# Tuning a Minibinder Against a Micrococcales Metallopeptidase

The target is a metallopeptidase from Micrococcales, possibly a single domain of the enzyme. Its binding site combines strands carrying Phe56, Trp60, Arg62 and Arg118 with loops carrying Glu24, Gln25, Tyr29, Lys52 and Arg115, a mixture of aromatic, polar and charged surfaces.

Target sequence: MGFGALEHYVQTTRLTLTEVVAEEQNSDYESGCAKLEGTWWRVRTARITPTKPGAFVAVWGRTPEGVTAPFSEGDDCAGLLVFVSDEDHLGAFRFPTADLATLGIYSSQRSAGKRGFRLYPPWSTSLNPQATRTQRKQTPFFEHLG

Starting binder: GEEEMIAKFKAALERAKKAGIITEEQYDALLAAFEKKNPGVMTRRLEDRLVNIMLEHVDEQQN

The 63-residue binder meets this site mainly through its third helix. Every structure and outcome here is a model's prediction, and none comes from an experiment.

Each mutant is built from and compared with the template, the best design so far. Below, target residues are marked "target"; all others belong to the binder.

## 1. Ala29Lys, Leu31Ala, Gln62Lys

Problem: Do these substitutions improve complementarity with the target?

Solution: No, predicted binding is about the same, and the template stays. Positions 29 and 31, in helix 2, make no lasting target contact before or after. Lys62, in the terminal loop, keeps the backbone hydrogen bond to target Lys52, which probably depends little on this side-chain swap.

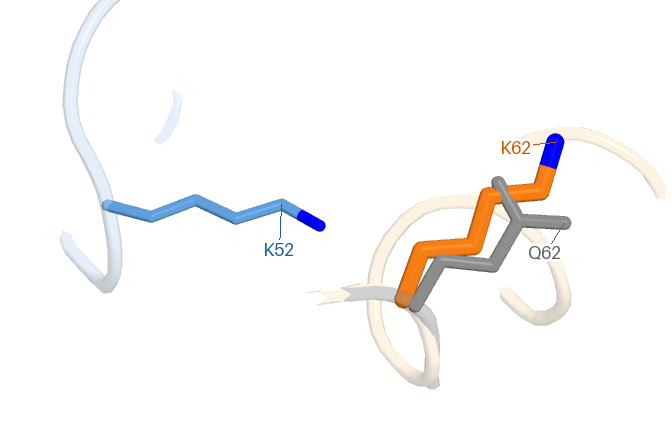
Gln62Lys beside target Lys52, with the old side chain gray, the new one orange and target residues blue. Each close-up shows one of several predicted models, with close polar atoms joined by dashes; some don't hold up in repeat predictions, and the text doesn't count them.

## 2. Asn52Arg, Asp59Tyr, Gln62Tyr

Problem: Is this mutant worth pursuing for binding?

Solution: No, it is predicted to bind worse, and no reliable pose emerges. In helix 3, Asn52 hydrogen-bonds to target Asp28 and Trp60, while Asp59 forms salt bridges with target Lys52 and Arg118. Tyrosine cannot supply that negative charge, a plausible cause of the decline.

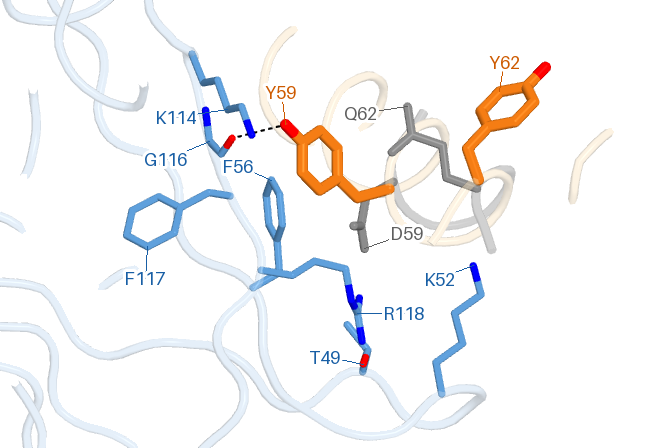
Asp59Tyr and Gln62Tyr with target Lys52, Phe56 and Arg118.

## 3. Glu35Lys, Asn52Tyr, His57Phe

Problem: Do these substitutions strengthen the binder's hold?

Solution: Yes, predicted binding is far stronger, and this mutant becomes the template. Tyr52 gives up asparagine's hydrogen bonds, bonds to target Gln25 instead, and rests against target Gln25, Tyr29, Ala58 and Trp60. A ring with a polar tip plausibly suits this partly aromatic patch.

Positions 35 and 57 make no steady contact, though their influence cannot be excluded. Elsewhere, Glu24 and Asp28 gain salt bridges to target Arg115, while Arg45 loses its bridge to target Glu24 and Leu55 leaves target Phe56.

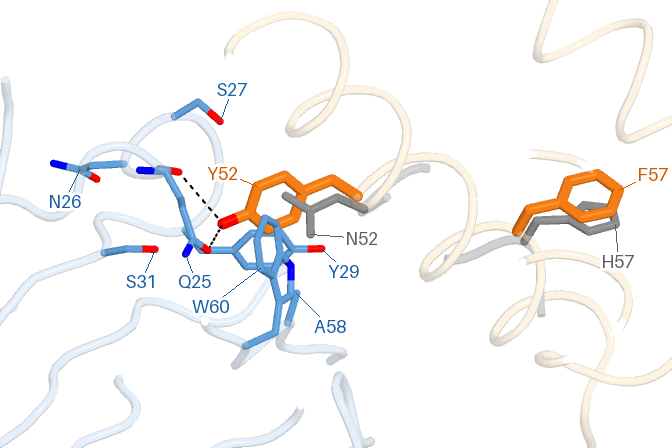
Asn52Tyr and His57Phe with target Gln25, Tyr29, Ala58 and Trp60.

## 4. Glu24Tyr, Asp48Asn, Gln62Lys

Problem: What happens to binding with these substitutions?

Solution: Predicted binding increases, and all three are carried into the new template. At position 48 in helix 3, asparagine trades a salt bridge with target Arg62 for hydrogen bonds to target Glu24 and Arg62. An amide both donates and accepts, which may suit these oppositely charged partners.

Tyr24 only grazes target Arg115, forfeiting a salt bridge, and Lys62 keeps its backbone bond. Tyr52 loses a hydrogen bond to target Gln25, although it does bond to that residue's backbone in the new template.

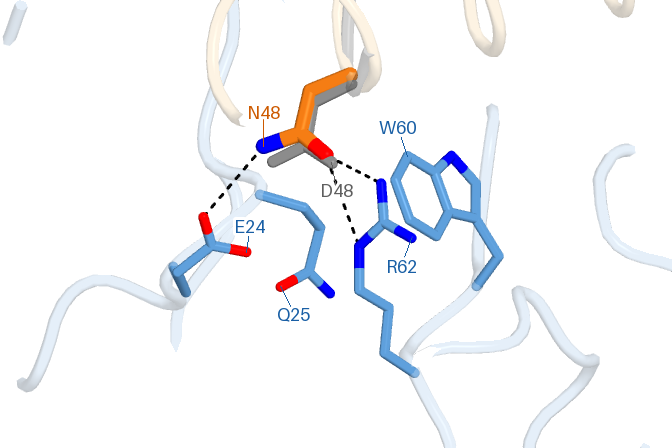
Asp48Asn with target Glu24, Gln25, Trp60 and Arg62.

## 5. Leu30Ala, Asn38His, Glu47Gln

Problem: Determine whether binding rises in this mutant.

Solution: No, predicted binding falls. Glu47 in helix 3 forms a salt bridge with target Arg62, which neutral Gln47 scarcely reaches. Positions 30 and 38 make no steady contact, so the lost charge is the likeliest cause. New hydrogen bonds from Tyr24 to target Arg115 and from Asn63 to target Asn128 evidently do not compensate.

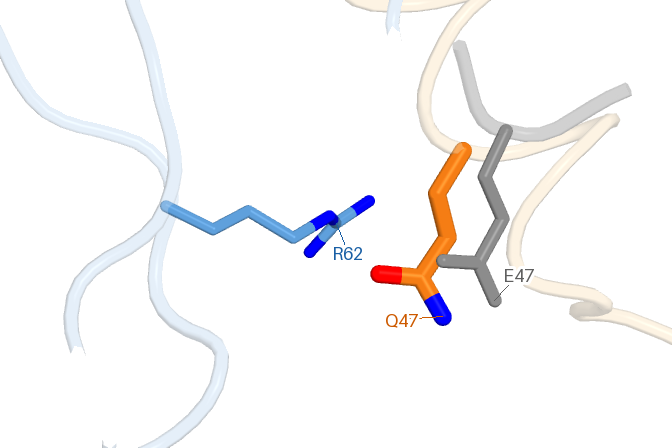
Glu47Gln beside target Arg62.

## 6. Arg44Trp, Asn48Tyr, Tyr52Gln

Problem: If these substitutions are introduced, does binding go down?

Solution: Yes, predicted binding drops sharply, and the model cannot place the binder with confidence. In the template, Arg44 lies against target Glu24 and Arg62, beside the Asn48 hydrogen bonds. Bulky rings may crowd this polar area, while Gln52 offers no ring to target Tyr29 and Trp60.

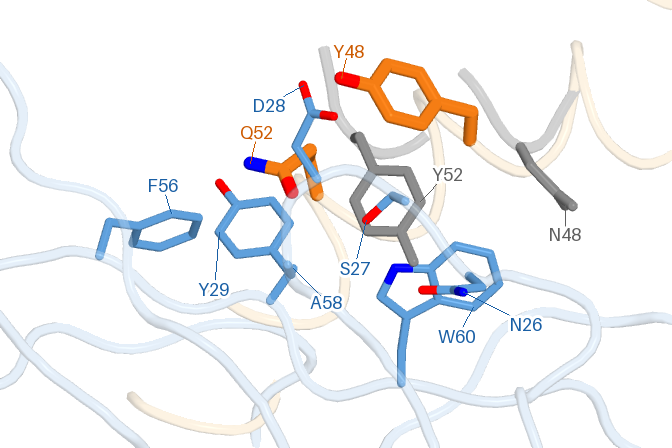
Tyr52Gln and Asn48Tyr overlaid on the template pose, with target Tyr29, Ala58 and Trp60.

## 7. Asn48Tyr, Tyr52Phe, Leu55Tyr

Problem: Does this set improve the fit at the interface?

Solution: No, modelled binding is far worse. The pose shifts: Tyr48 bonds to target Glu24 but no longer Arg62, and Arg44 and Glu47 also lose target Arg62. Phe52 lacks the hydroxyl to bond with target Gln25. Tyr55 leaves target Phe56, where Leu55 sits in the template, and hydrogen-bonds to target Thr68 and Arg115. Helix 2 gains contacts, but these apparently cannot replace the original arrangement.

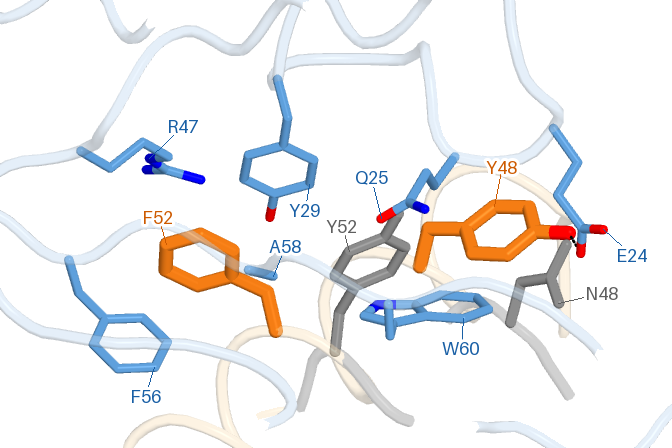
Tyr52Phe and Asn48Tyr with target Glu24, Gln25, Tyr29 and Trp60.

## 8. Arg44Lys, Glu47Lys, Leu55Gly

Problem: Is this mutant a promising one for binding?

Solution: No, it is expected to bind far worse and has no dependable pose. Lys47 would face target Arg62 with a like charge, and Lys44 keeps another nearby. Gly55 removes the side chain lying against target Phe56 and Arg115, and may loosen the helix.

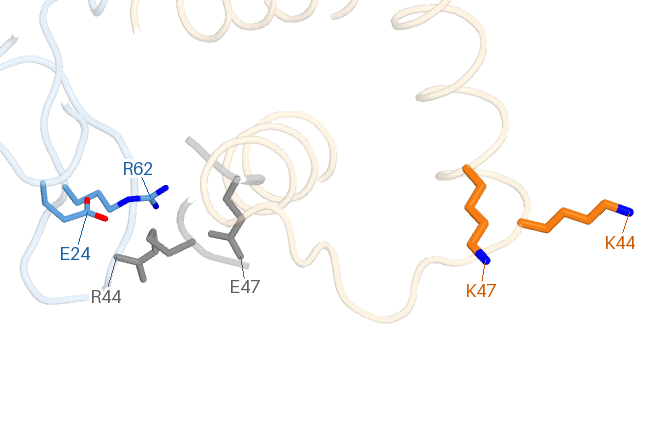
Arg44Lys and Glu47Lys overlaid on the template pose, with target Glu24 and Arg62.

## 9. Glu47Tyr, Tyr52Trp, Asp59Ser

Problem: Does this combination tighten the binder's grip?

Solution: No, predicted binding gets much weaker, and the placement is uncertain. The acids that pair with target Arg62, Lys52 and Arg118 are gone. Tryptophan may also fit poorly in the space Tyr52 fills, but the charge losses prevent judging it alone.

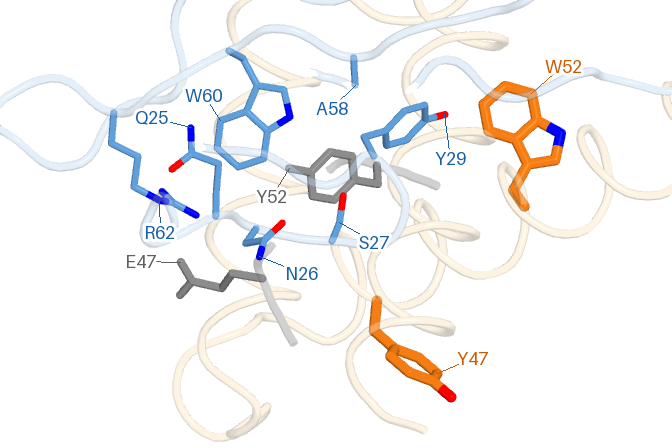
Tyr52Trp and Glu47Tyr overlaid on the template pose, with target Tyr29, Trp60 and Arg62.

## 10. Leu55Glu, Glu56Phe, Glu60Asn

Problem: How does binding respond to these helix 3 substitutions?

Solution: Predicted binding decreases greatly, with no trustworthy pose. Glu55 would bring a charge against target Phe56, probably a poor exchange for leucine even with target Arg115 nearby. Phe56 cannot keep the Glu56 hydrogen bond to target Tyr29, and the shorter Asn60 may miss target Thr51, the partner of Glu60.

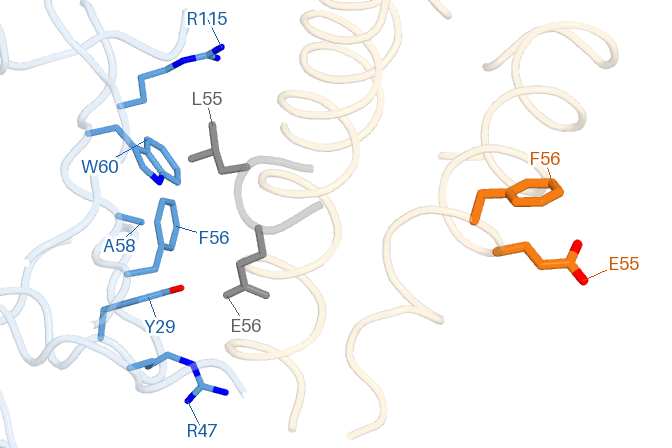
Glu56Phe and Leu55Glu overlaid on the template pose, with target Tyr29, Phe56 and Arg115.

## 11. Arg44Tyr, Glu47Trp, Glu60Ser

Problem: Determine whether these substitutions raise binding.

Solution: No, computed binding falls steeply, and the binder finds no settled position. Aromatic rings replace the charged residues beside target Arg62, removing the Glu47 salt bridge. Serine may also be too short to reach target Thr51.

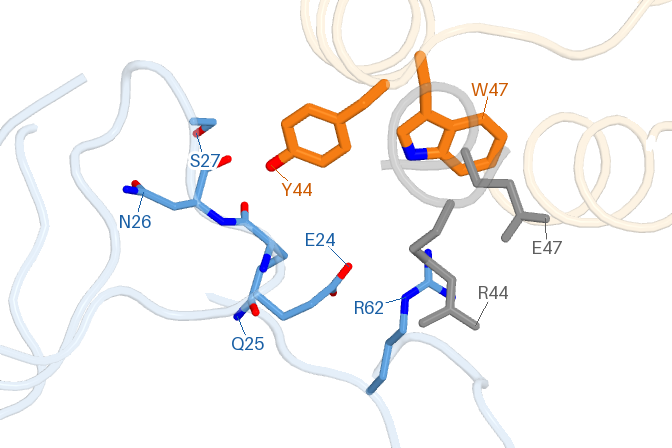
Arg44Tyr and Glu47Trp overlaid on the template pose, with target Glu24 and Arg62.

## 12. Tyr52Phe, Glu56Phe, Glu60Asp

Problem: Does binding go down with this set?

Solution: Yes, predicted binding drops. Phe52 still touches target Tyr29 and Ala58 but loses target Gln25 and Trp60. The binder's Phe56 meets target Arg47, Thr49 and Phe56, without the bond to target Tyr29. Asp60 only brushes target Thr51, and Asp59 loses its salt bridge to target Lys52. Nonpolar contact seems not to repay the lost polar bonds.

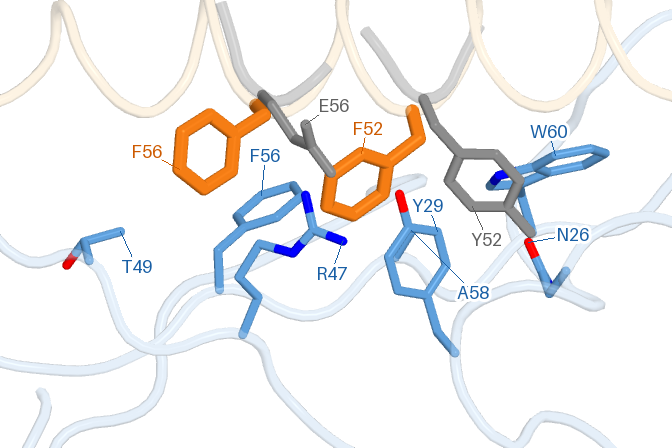
Tyr52Phe and Glu56Phe with target Tyr29, Arg47, Phe56 and Trp60.

## 13. Asn48Arg, Asp59Ser, Lys62Arg

Problem: Do these substitutions make the surfaces more complementary?

Solution: No, predicted binding worsens greatly, and the pose is unresolved. Arg48 would put a long, positive side chain beside target Arg62, where asparagine hydrogen-bonds. Ser59 cannot form salt bridges with target Lys52 and Arg118. Lys62Arg preserves charge and seems a less likely cause.

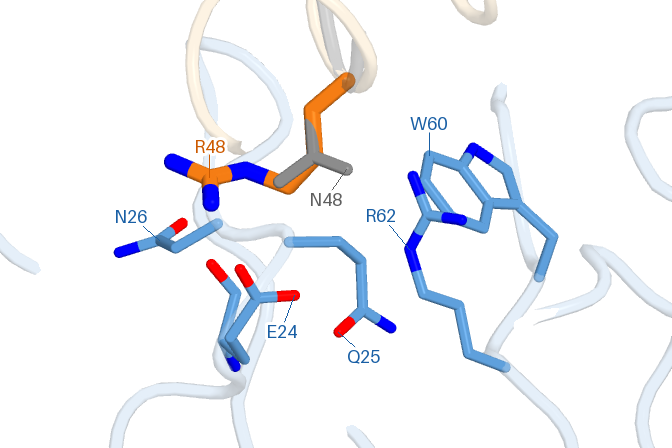
Asn48Arg overlaid on the template pose, with target Glu24, Trp60 and Arg62.

## 14. Tyr52Met, Glu60Leu, Lys62Tyr

Problem: Is this mutant worth taking further?

Solution: No, it is predicted to bind far worse. Met52 retains only target Tyr29 and Ala58, Leu60 cannot hydrogen-bond to target Thr51, and Tyr62 loses the backbone bond to target Lys52. Tyr24 gains a bond to target Arg115, but Asn48 and Asp59 lose some packing, suggesting a looser fit along helix 3.

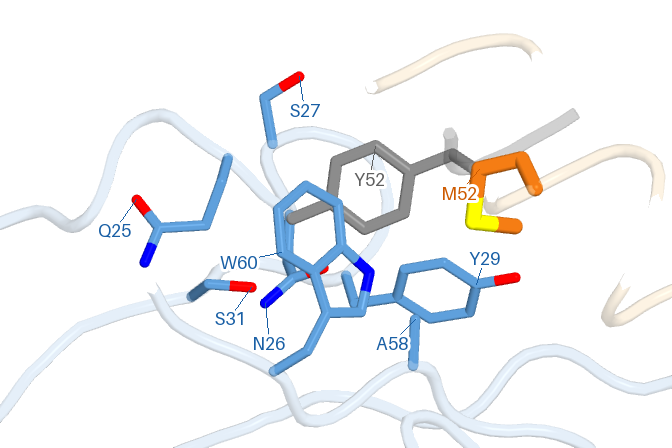
Tyr52Met with target Gln25, Tyr29, Ala58 and Trp60.

## 15. Arg44Val, Glu56Leu, Lys62Leu

Problem: Does the binder hold on more firmly with these substitutions?

Solution: No, modelled binding is much weaker. Val44 and Leu62 make no lasting target contact. Leu56 still touches target Phe56 but cannot bond to target Tyr29. Tyr52 trades target Gln25, Ser27 and Trp60 for target Phe56, hinting that its placement depends on the surrounding contacts.

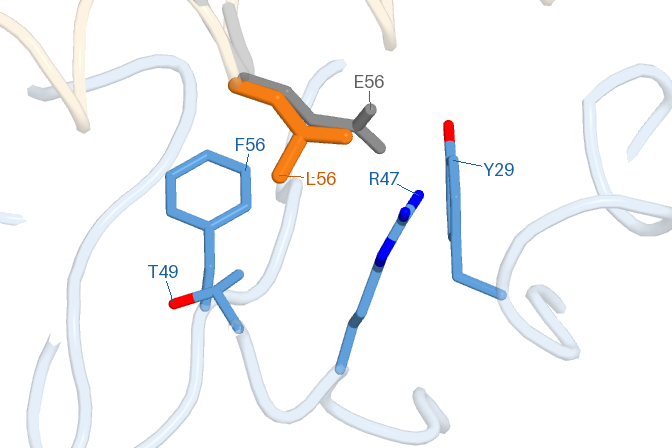
Glu56Leu with target Tyr29, Arg47, Thr49 and Phe56.

## 16. Asp28Glu, Arg44His, Leu55Glu

Problem: What do these substitutions do to binding?

Solution: Predicted binding decreases sharply, leaving no credible pose. Glu28 keeps the charge that pairs with target Arg115, though with a longer reach, and His44 lacks arginine's reach toward target Glu24. As in mutant 10, Glu55 replaces a hydrophobic contact with a charge, making it a recurring suspect.

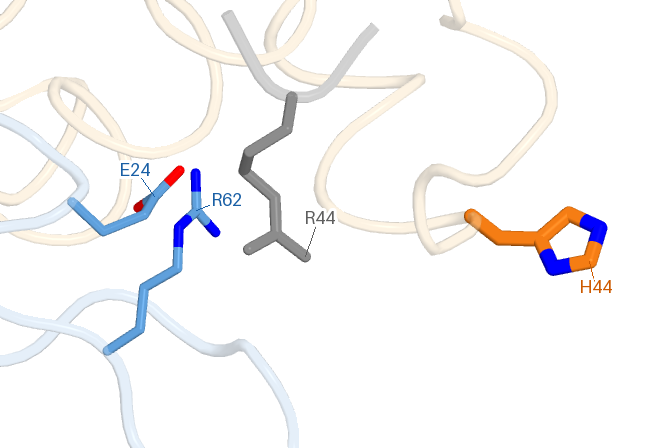
Arg44His overlaid on the template pose, with target Glu24 and Arg62.

## 17. Asn48His, Asp59Asn, Glu60Lys

Problem: Determine whether binding rises with this combination.

Solution: No, predicted binding falls a long way, and the docking is unreliable. Asn59 keeps aspartate's shape without its charge, and Lys60 adds a positive charge near target Lys52. Both probably suit this basic patch poorly. His48 may not reproduce the amide's bonds to target Glu24 and Arg62.

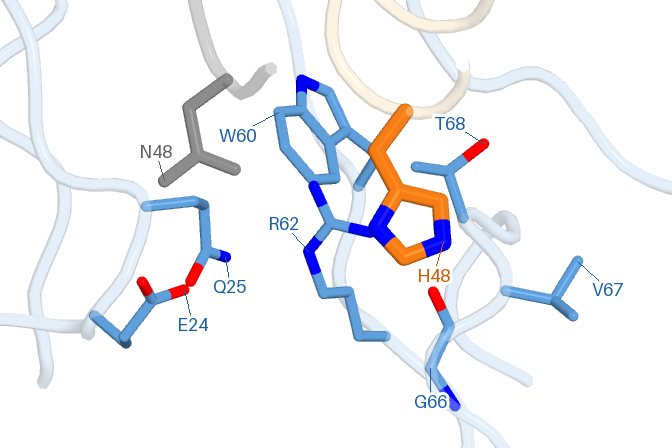
Asn48His overlaid on the template pose, with target Glu24, Gln25, Trp60 and Arg62.

## 18. Asn48Arg, Met54Leu, Leu55Met

Problem: Do these substitutions lower binding?

Solution: Yes, computed binding drops heavily, with no well-defined pose. Met54 has only a glancing contact with target Arg115, and both it and Leu55 receive hydrophobic replacements. Suspicion therefore falls on Arg48, which may repel target Arg62, although nothing isolates it.

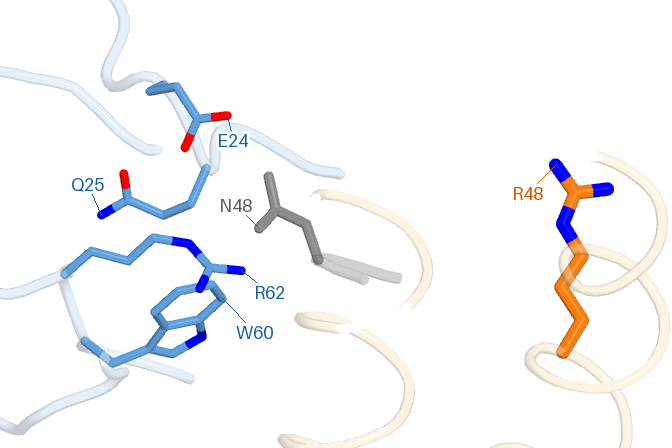
Asn48Arg overlaid on the template pose, with target Glu24, Gln25, Trp60 and Arg62.

## 19. Tyr24Phe, Leu55Ile, Glu60Pro

Problem: Does this mutant complement the target better?

Solution: No, predicted binding is far worse, and the model settles on no placement. Tyr24 hardly meets target Arg115, so its hydroxyl may matter little. Ile55 changes the branching against target Phe56. Pro60 removes the hydrogen bond to target Thr51 and may distort the helix beside Asp59.

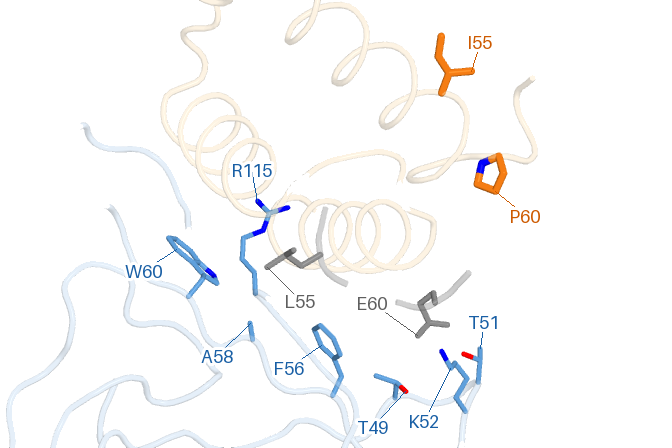
Leu55Ile and Glu60Pro overlaid on the template pose, with target Thr51, Lys52, Phe56 and Arg115.

## What the target wants

The best design is mutant 4, carrying Glu24Tyr, Glu35Lys, Asp48Asn, Asn52Tyr, His57Phe and Gln62Lys. It is predicted to bind far better than the starting binder, with a confidently modelled interface.

Final sequence: GEEEMIAKFKAALERAKKAGIITYEQYDALLAAFKKKNPGVMTRRLENRLVYIMLEFVDEQKN

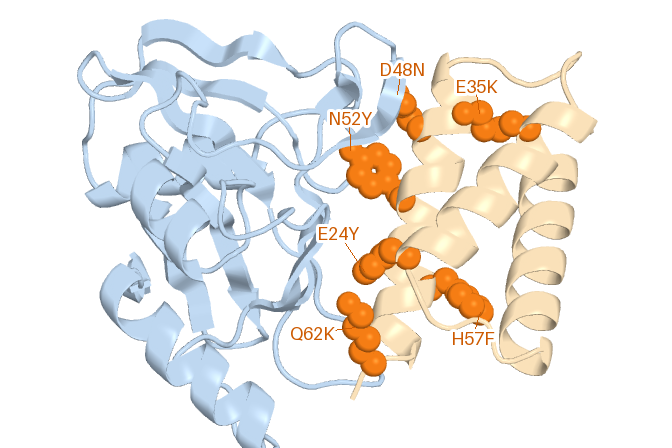
The final complex, with the target pale blue, the binder pale orange and side chains that differ from the start as orange spheres.

Because substitutions come in groups, preferences at single positions are inferences. The predictions favor an interface carried by helix 3. At its center, they favor tyrosine at 52, lying against target Tyr29, Ala58 and Trp60 and bonding to the backbone of target Gln25. Aliphatic Val51 and Leu55 flank it, covering target Trp60 and Phe56 respectively.

Around this center, they favor a small amide at 48 between target Glu24 and Arg62, with the long Arg44 alongside. Acids meet the target's positive charges: Asp28 pairs with target Arg115, Glu47 with target Arg62, and Asp59 with target Lys52 and Arg118. Glu56 and Glu60 hydrogen-bond to target Tyr29 and Thr51, and the backbone at 62 holds target Lys52.

The predictions disfavor mutants that remove the charge at 47 or 59, put bulky or positive residues at 48, replace Arg44, Tyr52 or Leu55, or trade the polar bonds at 56 and 60 for hydrophobic side chains.